# Reading a nanobody interface on a TlpA family reductase

The surface this nanobody covers is mostly helical, with charged side chains lying beside aromatic ones. It belongs to a TlpA family protein disulfide reductase from Gemmatimonadota. Every structure and binding effect here is computed, and however plausible, none has been measured.

Target: MTGRRFALAVVLWSAVACARSDAPPTEVAVGKPIPPYAATTLEGKAASIADQKGKVVLLNVWATWCAPCREEIPYLQSLYDQHAANGLEVIGVSVDASGSEATIRDFRTDFGMRYPIWLDPDERVQTLYMALGVPASYLIDREGVLRWKHLGTVRATDTSFTKALGEALGAPLN

Starting nanobody: DVQLQESGGGLVQAGGSLRLSCAASGSVSRFDLMGWWRQAPGKEREFVARIFGDGVTNLADSVKGRFTISIDSAENTLALQMNRLKPEDTAVYYCFAYLGDRYWGQGTQVTVSS

Predicted structure:
């Protein structure tokens, strides 16, 4: 009988208590819950990642002035078209400056973007998710766990992305 | 400075075909996208077709299967092939391009008689 295993249970209990602070998690890593994030939609409504539970979310941080962001839009739209009925949500978080709403609406029409657009002129998402540039993308499973992240364009040829997306879309049915 | 000039409009009988072209100043390969919008009398301008720099195309449901959009790199033009034209396709057709901003051509009239 080894008494050393009782000490591990006490340490785990203390760690759980510390993890319940109101401060958001600081780590943005694959396999961890994504930190809470909320914003206003282009239509002026409140929205949050928490509201998306049950869906697979591809969160894309972008701006109208960002050339590589513009290059990936047709692929992101095609993912939304192909997979929305299977629970994929695509969310474009715009970091365009405050007052850009009309420009963003025109851009969405010009590029045929039909997925939701959220506004973040203060770049809060970049600070929270530790993204130092655009485009940046985050794939979040139905339970709110980060499954893939990338700084740069999302490409159909990225097998790590397409594998993670396929697994996230297929995993929740038991 | 981006300049767009449409050509190929005209009068055609229903069931006929037309090919619109749009010449651009500078290389057409530089645009994030190019496309065609149209405006019928008394109606708002509506989307017809677009082509992105990577070659992905979108067409409006009303023209899908009848119209084809393409880039002719050798001629440095955007094209719209319009087949099985209907009187409802009668409109002014505008060439559109996006390169950091929106650019429109002057428009070309397409008239489809029954």
């Amino acid at each position: 009988m080894t008494g050393r295993r009782f000490a591990l249970a006490v340490v785990l209990w203390s760690a759980v208590a510390c993890a319940r602070s109101d401060a958001p998690p600081t780590e943005v890593a694959v396999g961890k819950p994504i930190p809470p994030y909320a914003a206003t939609t282009l239509e002026g409504k409140a929205a949050s990642i928490a509201d998306q539970k049950g869906k697979v979310v591809l969160l894309n941080v972008w701006a109208t002035w960002c050339a590589p962001c513009r290059e990936e839009i047709p692929y992101l739209q095609s993912l939304y078209d192909q997979h929305a009925a299977n629970g994929l949500e695509v969310i474009g978080v715009s970091v365009d400056a405050s007052g850009s709403e009309a420009t963003i609406r025109d851009f969405r029409t010009d590029f045929g973007m039909r997925y939701p657009i959220w506004l973040d002129p203060d770049e809060r998402v970049q600070t929270l998710y530790m993204a130092l540039g655009v485009p940046a993308s985050y794939l979040i499973d139905r339970e709110g766990v980060l499954r893939w992240k990338h700084l740069g364009t999302v490409r159909a040829t990225d097998t790590s992305f397409t594998k993670a997306l396929g697994e996230a879309l297929g995993a929740p049915l038991n | 400075d981006v300049q767009l000039q449409e050509s190929g409009g005209g009068l055609v009988q229903a069931g006929g075909s037309l090919r619109l072209s749009c010449a651009a100043s500078g290389s057409v390969s530089r645009f994030d996208l190019m496309g065609w919008w149209r405006q019928a009398p008394g109606k708002e301008r509506e989307f017809v077709a677009r082509i992105f720099g990577d070659g992905v195309t979108n067409l409006a449901d009303s023209v899908k299967g009848r119209f084809t959009i393409s880039i002719d790199s050798a001629e440095n033009t955007l094209a719209l092939q319009m087949n099985r034209l209907k009187p409802e396709d009668t409109a002014v057709y505008y060439c559109f391009a996006y390169l950091g901003d929106r650019y429109w051509g002057q428009g070309t009239q397409v008239t489809v008689s029954s």

Numbering runs sequentially along each chain, without an antibody scheme. Each candidate mutates the parent sequence, the best nanobody so far. Mutated positions always belong to the binder.

## 1. R30S/D32S/L33V

In CDR1, R30 has no lasting contact, D32 forms a salt bridge with target R70, and both D32 and L33 lie against target F111. Is this candidate a stronger or weaker binder than the parent sequence?

Prediction: Much weaker. No reliable pose emerges. Shortening two neighbours of F111 may leave its ring poorly covered.

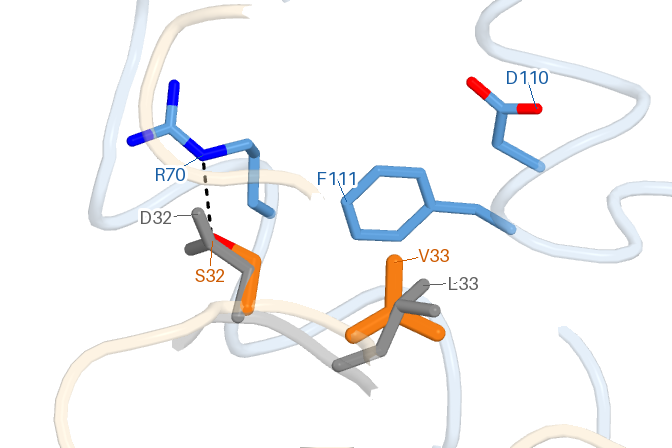
D32S/L33V near target R70, D110 and F111, with old side chains gray, new ones orange and target residues blue. Only one of the repeated predictions is pictured each time, with dashes for its possible hydrogen bonds; a bond that most other predictions lack is treated as absent in the text.

## 2. D32S/L33V/G53S

D32 and L33 again give up their side chains beside target R70 and F111, while G53 in CDR2 has no steady partner. Does the fit improve?

Prediction: No, binding worsens sharply. The model cannot place this binder with confidence either. Keeping R30 is not enough, which casts suspicion on the shared pair of mutations.

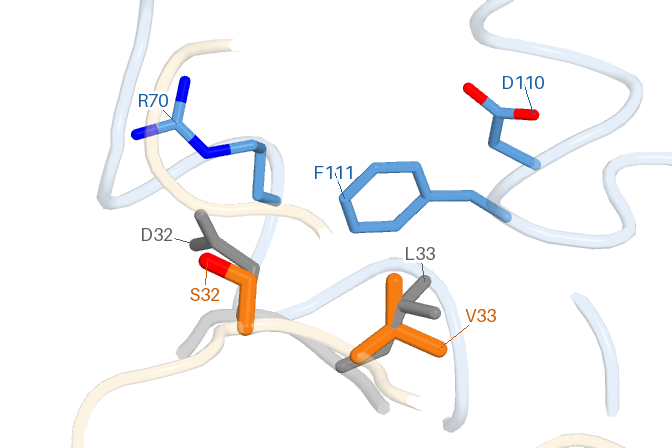
D32S/L33V beside target R70, D110 and F111.

## 3. D32S/G53S/G100D

D32 pairs with target R70, whereas G53 and CDR3's G100 make no regular contact. Do these mutations sacrifice binding strength?

Prediction: No, strength improves, and this becomes the parent sequence. S32 hydrogen-bonds to R70 and still meets F111, while framework W37 gains contact with target T109. S53 and D100 find no steady partner. The salt bridge appears dispensable, making L33V the likelier culprit earlier, though no mutation is tested alone.

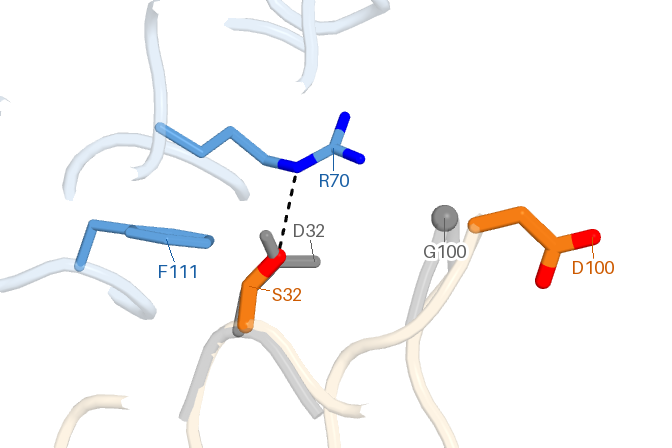
D32S/G100D with target R70 and F111.

## 4. L33V/R102N

L33 rests on target F111, and R102 in CDR3 forms salt bridges with target D106 and D110. Will the target be held less tightly?

Prediction: Yes, far less tightly. The pose becomes uncertain. Neutral asparagine cannot replace arginine's charge pairing, and valine has less reach than leucine, so either change could be responsible.

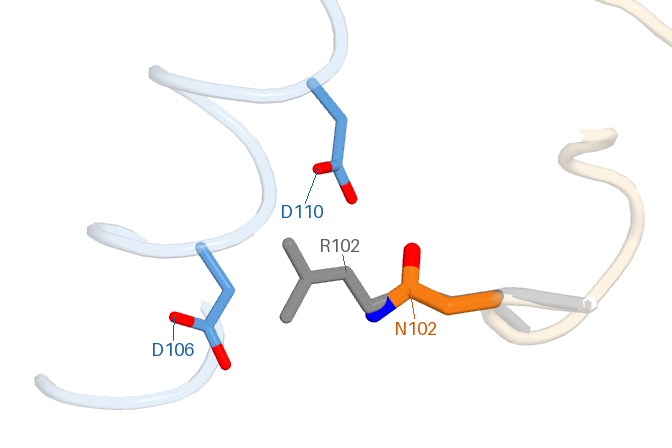
R102N laid onto the parent's pose, by target D106 and D110.

## 5. S32A/R50L

S32 hydrogen-bonds to target R70. In CDR2, R50 hydrogen-bonds to the backbone of target T109 and D110 and leans on F111. Stronger binder or weaker?

Prediction: Weaker by a wide margin. No dependable arrangement is found. Neither new side chain can form hydrogen bonds, which probably costs polar anchoring.

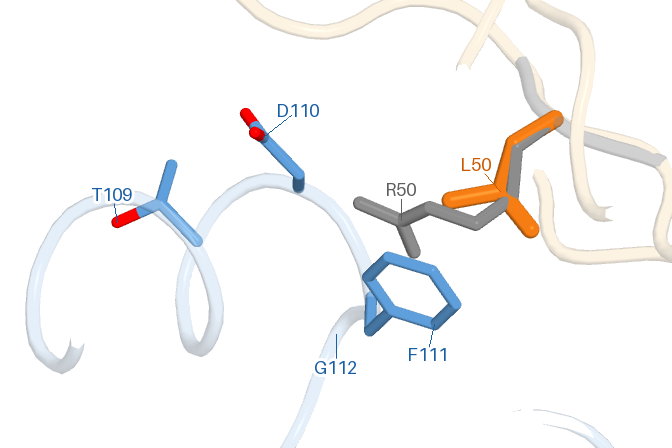
R50L laid onto the parent's pose, near target T109, D110, F111 and G112.

## 6. S32N/F52V

S32 meets target R70 and F111, while F52 in CDR2 spans target P74 and F111. Do the surfaces match better?

Prediction: No, binding deteriorates greatly. The binder's placement is unresolved. Valine is hydrophobic but probably too small to span both rings, and asparagine's contribution is unclear.

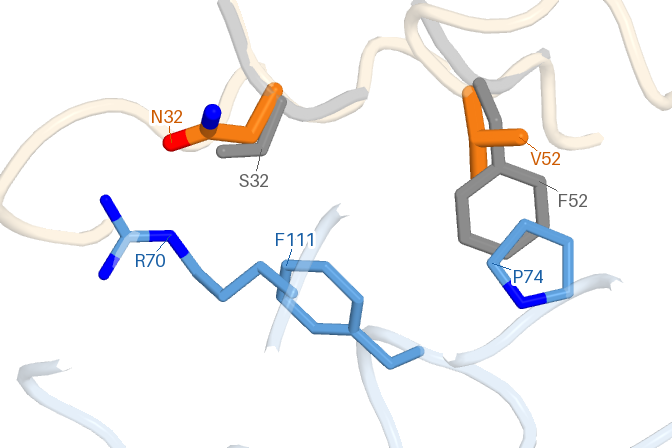
S32N/F52V laid onto the parent's pose, with target R70, P74 and F111.

## 7. L33P/F52L/D54G

L33 and F52 both contact target F111, and F52 also meets P74, which D54 in CDR2 only grazes. Is strength given up?

Prediction: Yes, a great deal. The model offers no trustworthy complex. Proline constrains the backbone and leucine lacks a flat aromatic face, so the packing around F111 may unravel.

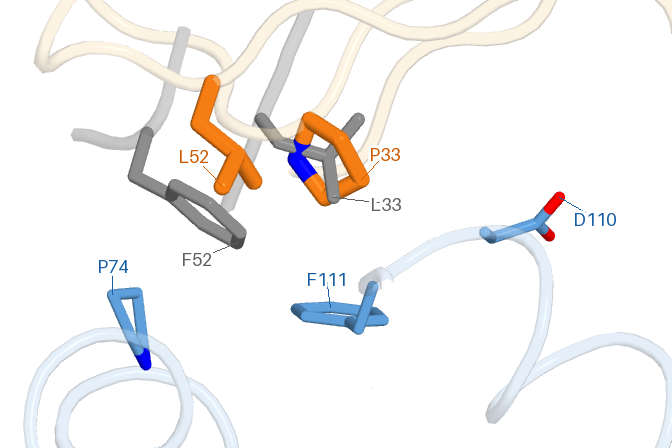
L33P/F52L beside target P74, D110 and F111.

## 8. R50K/L99N

R50 grips the backbone of target T109 and D110, while L99 in CDR3 brushes target R70. Does the hold loosen?

Prediction: Yes, considerably. The binder adopts a different pose, with K50 skimming target D141, R142, E143 and A171 and N99 lacking a steady contact. Lysine keeps the charge, but may be unable to reproduce the hydrogen bonds of arginine's broad guanidinium group.

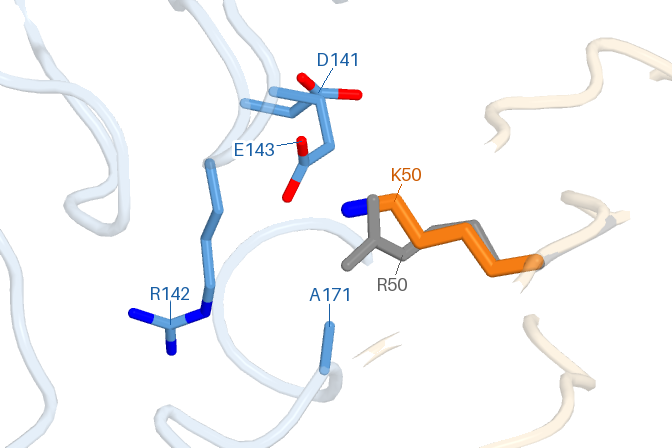
R50K near target D141, R142, E143 and A171, with the parent laid onto the candidate's pose.

## 9. R50N/D54S/F96V

R50 bonds to the target backbone, D54 grazes target P74, and F96 in CDR3 presses against target D110. Is the result stronger or weaker?

Prediction: Much weaker. No convincing pose forms. Shortening both R50 and F96 plausibly strips support from around D110, obscuring any effect of D54S.

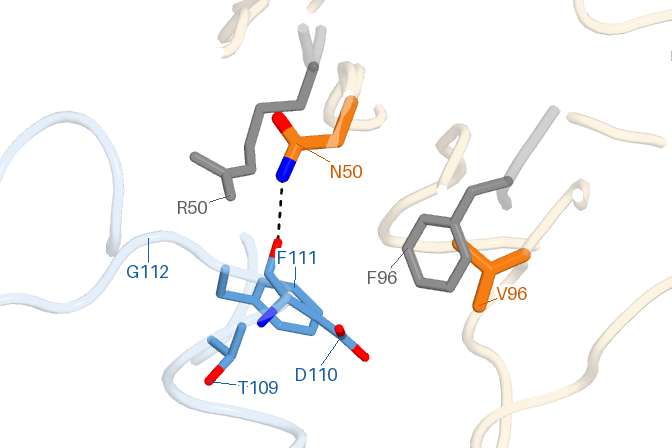
R50N/F96V near target T109, D110, F111 and G112.

## 10. L33G/F52M/L99D

L33 and F52 flank target F111, and L99 lightly touches target R70. Does complementarity improve?

Prediction: No, binding falls steeply. The docking is uncertain, with no evidence that D99 pairs with R70. Glycine removes a side chain and methionine replaces a rigid ring with a flexible chain, likely exposing F111.

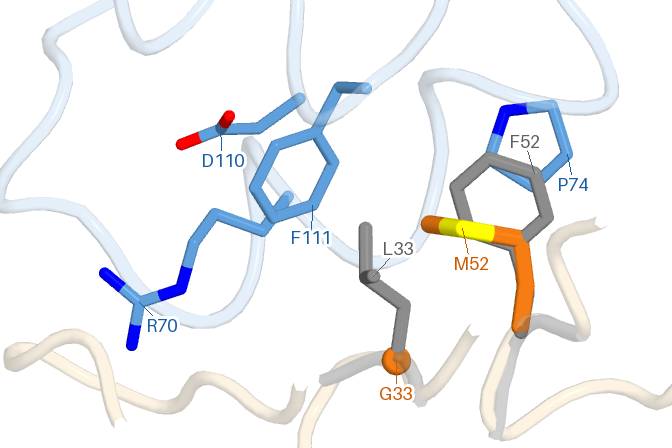
L33G/F52M laid onto the parent's pose, with target R70, P74, D110 and F111.

## 11. S32G/L33P

S32 bonds to target R70, and both it and L33 contact target F111. Does the change cost strength?

Prediction: Yes, heavily. The model settles on no reliable pose. Besides losing the serine hydroxyl and leucine's reach, CDR1 may change shape with glycine next to proline.

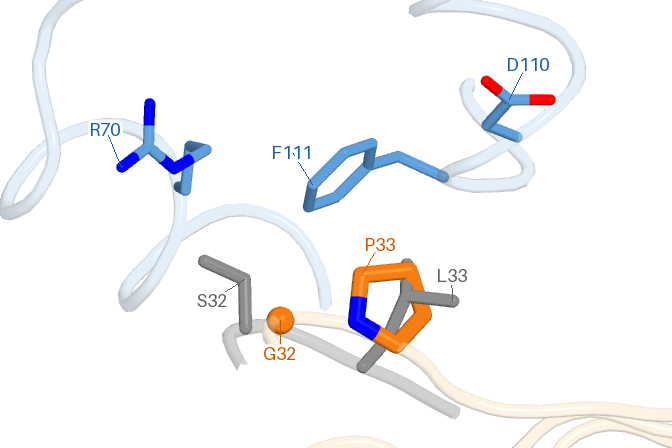
S32G/L33P beside target R70, D110 and F111.

## 12. R50K/D54N

R50 engages target T109, D110 and F111, while D54 sits at the fringe of P74. Will binding be less tight?

Prediction: Yes, far less. The complex is poorly defined. Lysine has now fared badly with different companion mutations, suggesting that position 50 needs more than positive charge.

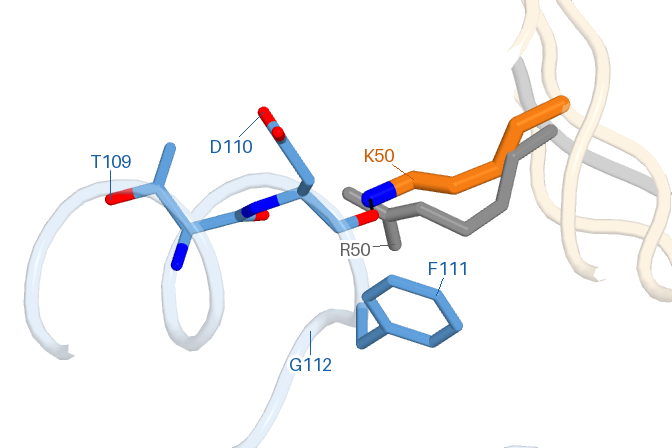
R50K by target T109, D110, F111 and G112.

## 13. D54S/D101T

D54 makes only glancing contact with target P74, and D101 in CDR3 has no steady partner. Stronger than the parent sequence, or weaker?

Prediction: Much stronger, and both mutations are carried forward. Neither S54 nor T101 contacts the target steadily, so direct contacts do not explain the gain. Shedding negative charge may ease the approach to a patch bearing acidic residues. If D54S helps, its companions in candidate 9 presumably outweigh it.

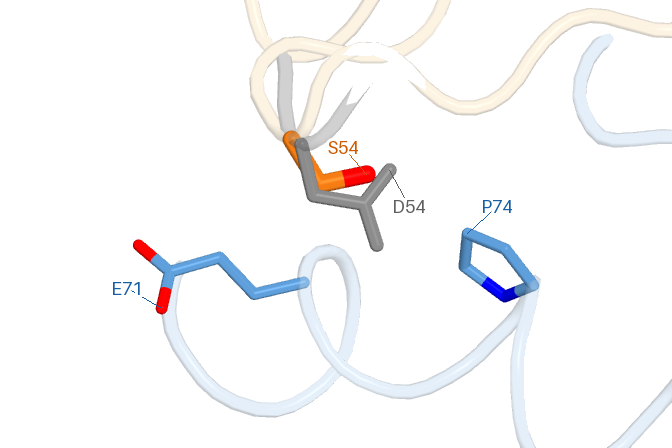
D54S near target E71 and P74.

## 14. L33V/L99D/D100I

L33 lies on target F111, L99 skims target R70, and D100 has no lasting contact. Is the interface better matched?

Prediction: No, binding is far worse. No credible pose results. Every candidate with L33V has fared badly, consistent with a need for leucine's length, although other mutations always accompany it.

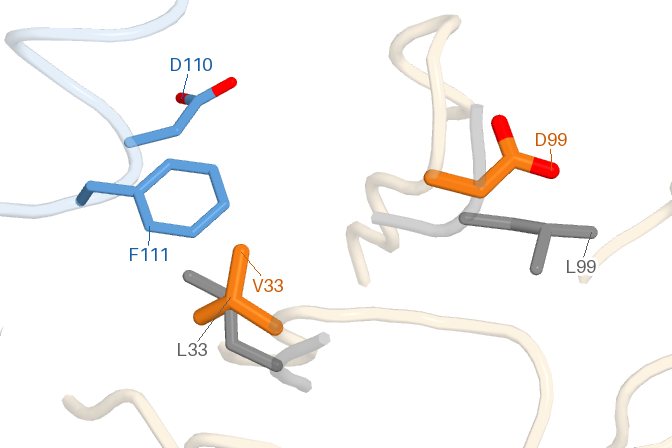
L33V/L99D with target D110 and F111.

## 15. F52Y/L99S/R102S

F52 covers target P74 and F111, L99 brushes R70, and R102 pairs with target D106 and D110. Is strength sacrificed?

Prediction: Yes, severely. The binder's position is left in doubt. Tyrosine preserves the ring, so losing R102's salt bridges is a likelier cause, though the added hydroxyl cannot be cleared of blame.

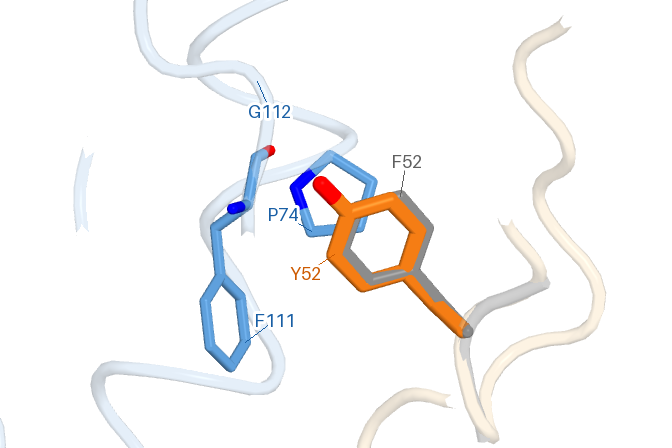
F52Y laid onto the parent's pose, near target P74, F111 and G112.

## 16. R50S/F52W

R50 bonds to the backbone of target T109 and D110, and F52 sits against P74 and F111. Is the target held more loosely?

Prediction: Yes, binding weakens, though less drastically than with the other R50 replacements. The pose shifts. S50 keeps a hydrogen bond to the D110 backbone, and W52 reaches target I73 as well as P74 and F111. Binder L33 and W37 gain contact with D110, and binder F47 with T109, but V56 leaves target P74 and Y98 leaves R70. The larger ring may partly compensate for the missing arginine.

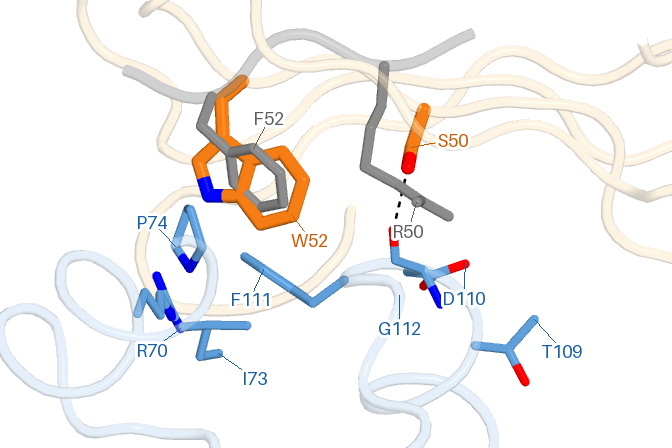
R50S/F52W among target R70, I73, P74, T109, D110 and F111.

## 17. S32N/Y98G

S32 bonds to target R70, while Y98 in CDR3 nestles against target R70, F107 and F111. Does this make a stronger or weaker binder?

Prediction: A far weaker one. No pose is well supported. Deleting the tyrosine ring probably leaves a gap over the target's phenylalanines, though S32N, also present in candidate 6, may contribute.

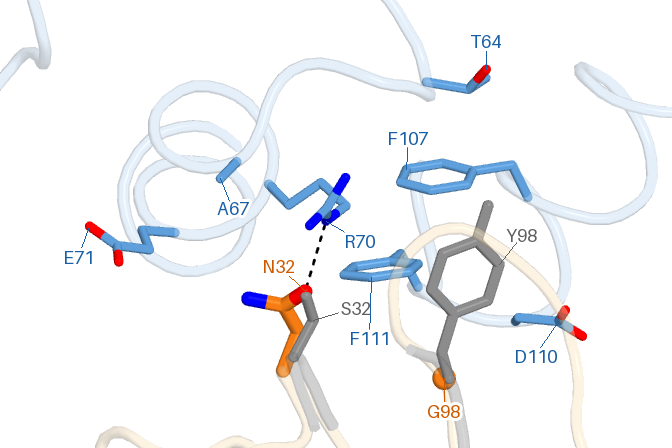
S32N/Y98G near target R70, F107, D110 and F111.

## 18. F96M/Y98P

F96 rests against target D110, and Y98 against target R70, F107 and F111. Does the fit get better?

Prediction: No, binding worsens greatly. M96 still meets D110, now joined by binder R50, but P98 retains only F111, and S32 loses its hydrogen bond to R70. Proline likely cannot fill tyrosine's space or support R70 in the same way.

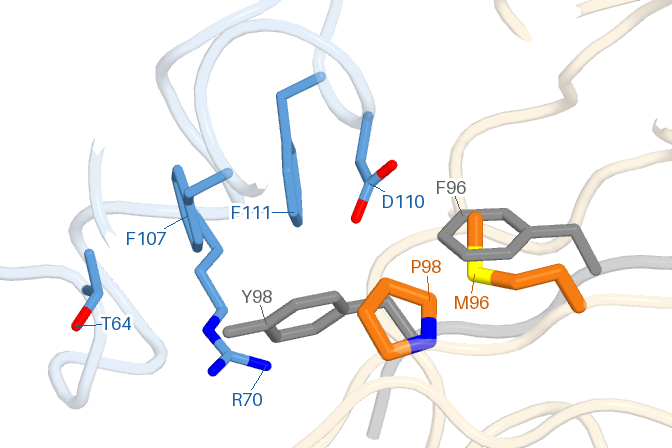
F96M/Y98P near target R70, F107, D110 and F111.

## What this target wants

The best design is candidate 13, carrying D32S/G53S/D54S/G100D/D101T. It has a confidently modelled interface and is predicted to bind far better than the starting nanobody.

Final nanobody: DVQLQESGGGLVQAGGSLRLSCAASGSVSRFSLMGWWRQAPGKEREFVARIFSSGVTNLADSVKGRFTISIDSAENTLALQMNRLKPEDTAVYYCFAYLDTRYWGQGTQVTVSS

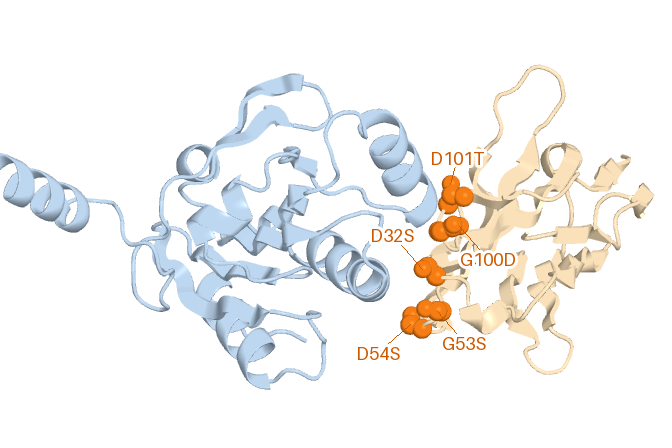
The final complex, with the target pale blue, the binder pale orange and side chains that differ from the start as orange spheres.

The predictions favor enclosing target F111 with large hydrophobic side chains: leucine at binder position 33, phenylalanine at 52 and tyrosine at 98. These last two also reach target P74 and F107, respectively. Binder V56, W37 and F96 extend the packing to target P74, T109 and D110.

For polar anchors, they favor arginine at 50 for the backbone of target T109 and D110, arginine at 102 for the D106 and D110 carboxylates, and a small hydrogen-bonding serine at 32 for target R70. At the margins, they prefer neutral serine and threonine at 54 and 101, taken together, over aspartates.

Because mutations always come in groups, each preference remains an inference. The predictions argue against shrinking the side chains around F111, placing glycine or proline at 33 or 98, and replacing either anchoring arginine, even with lysine at 50.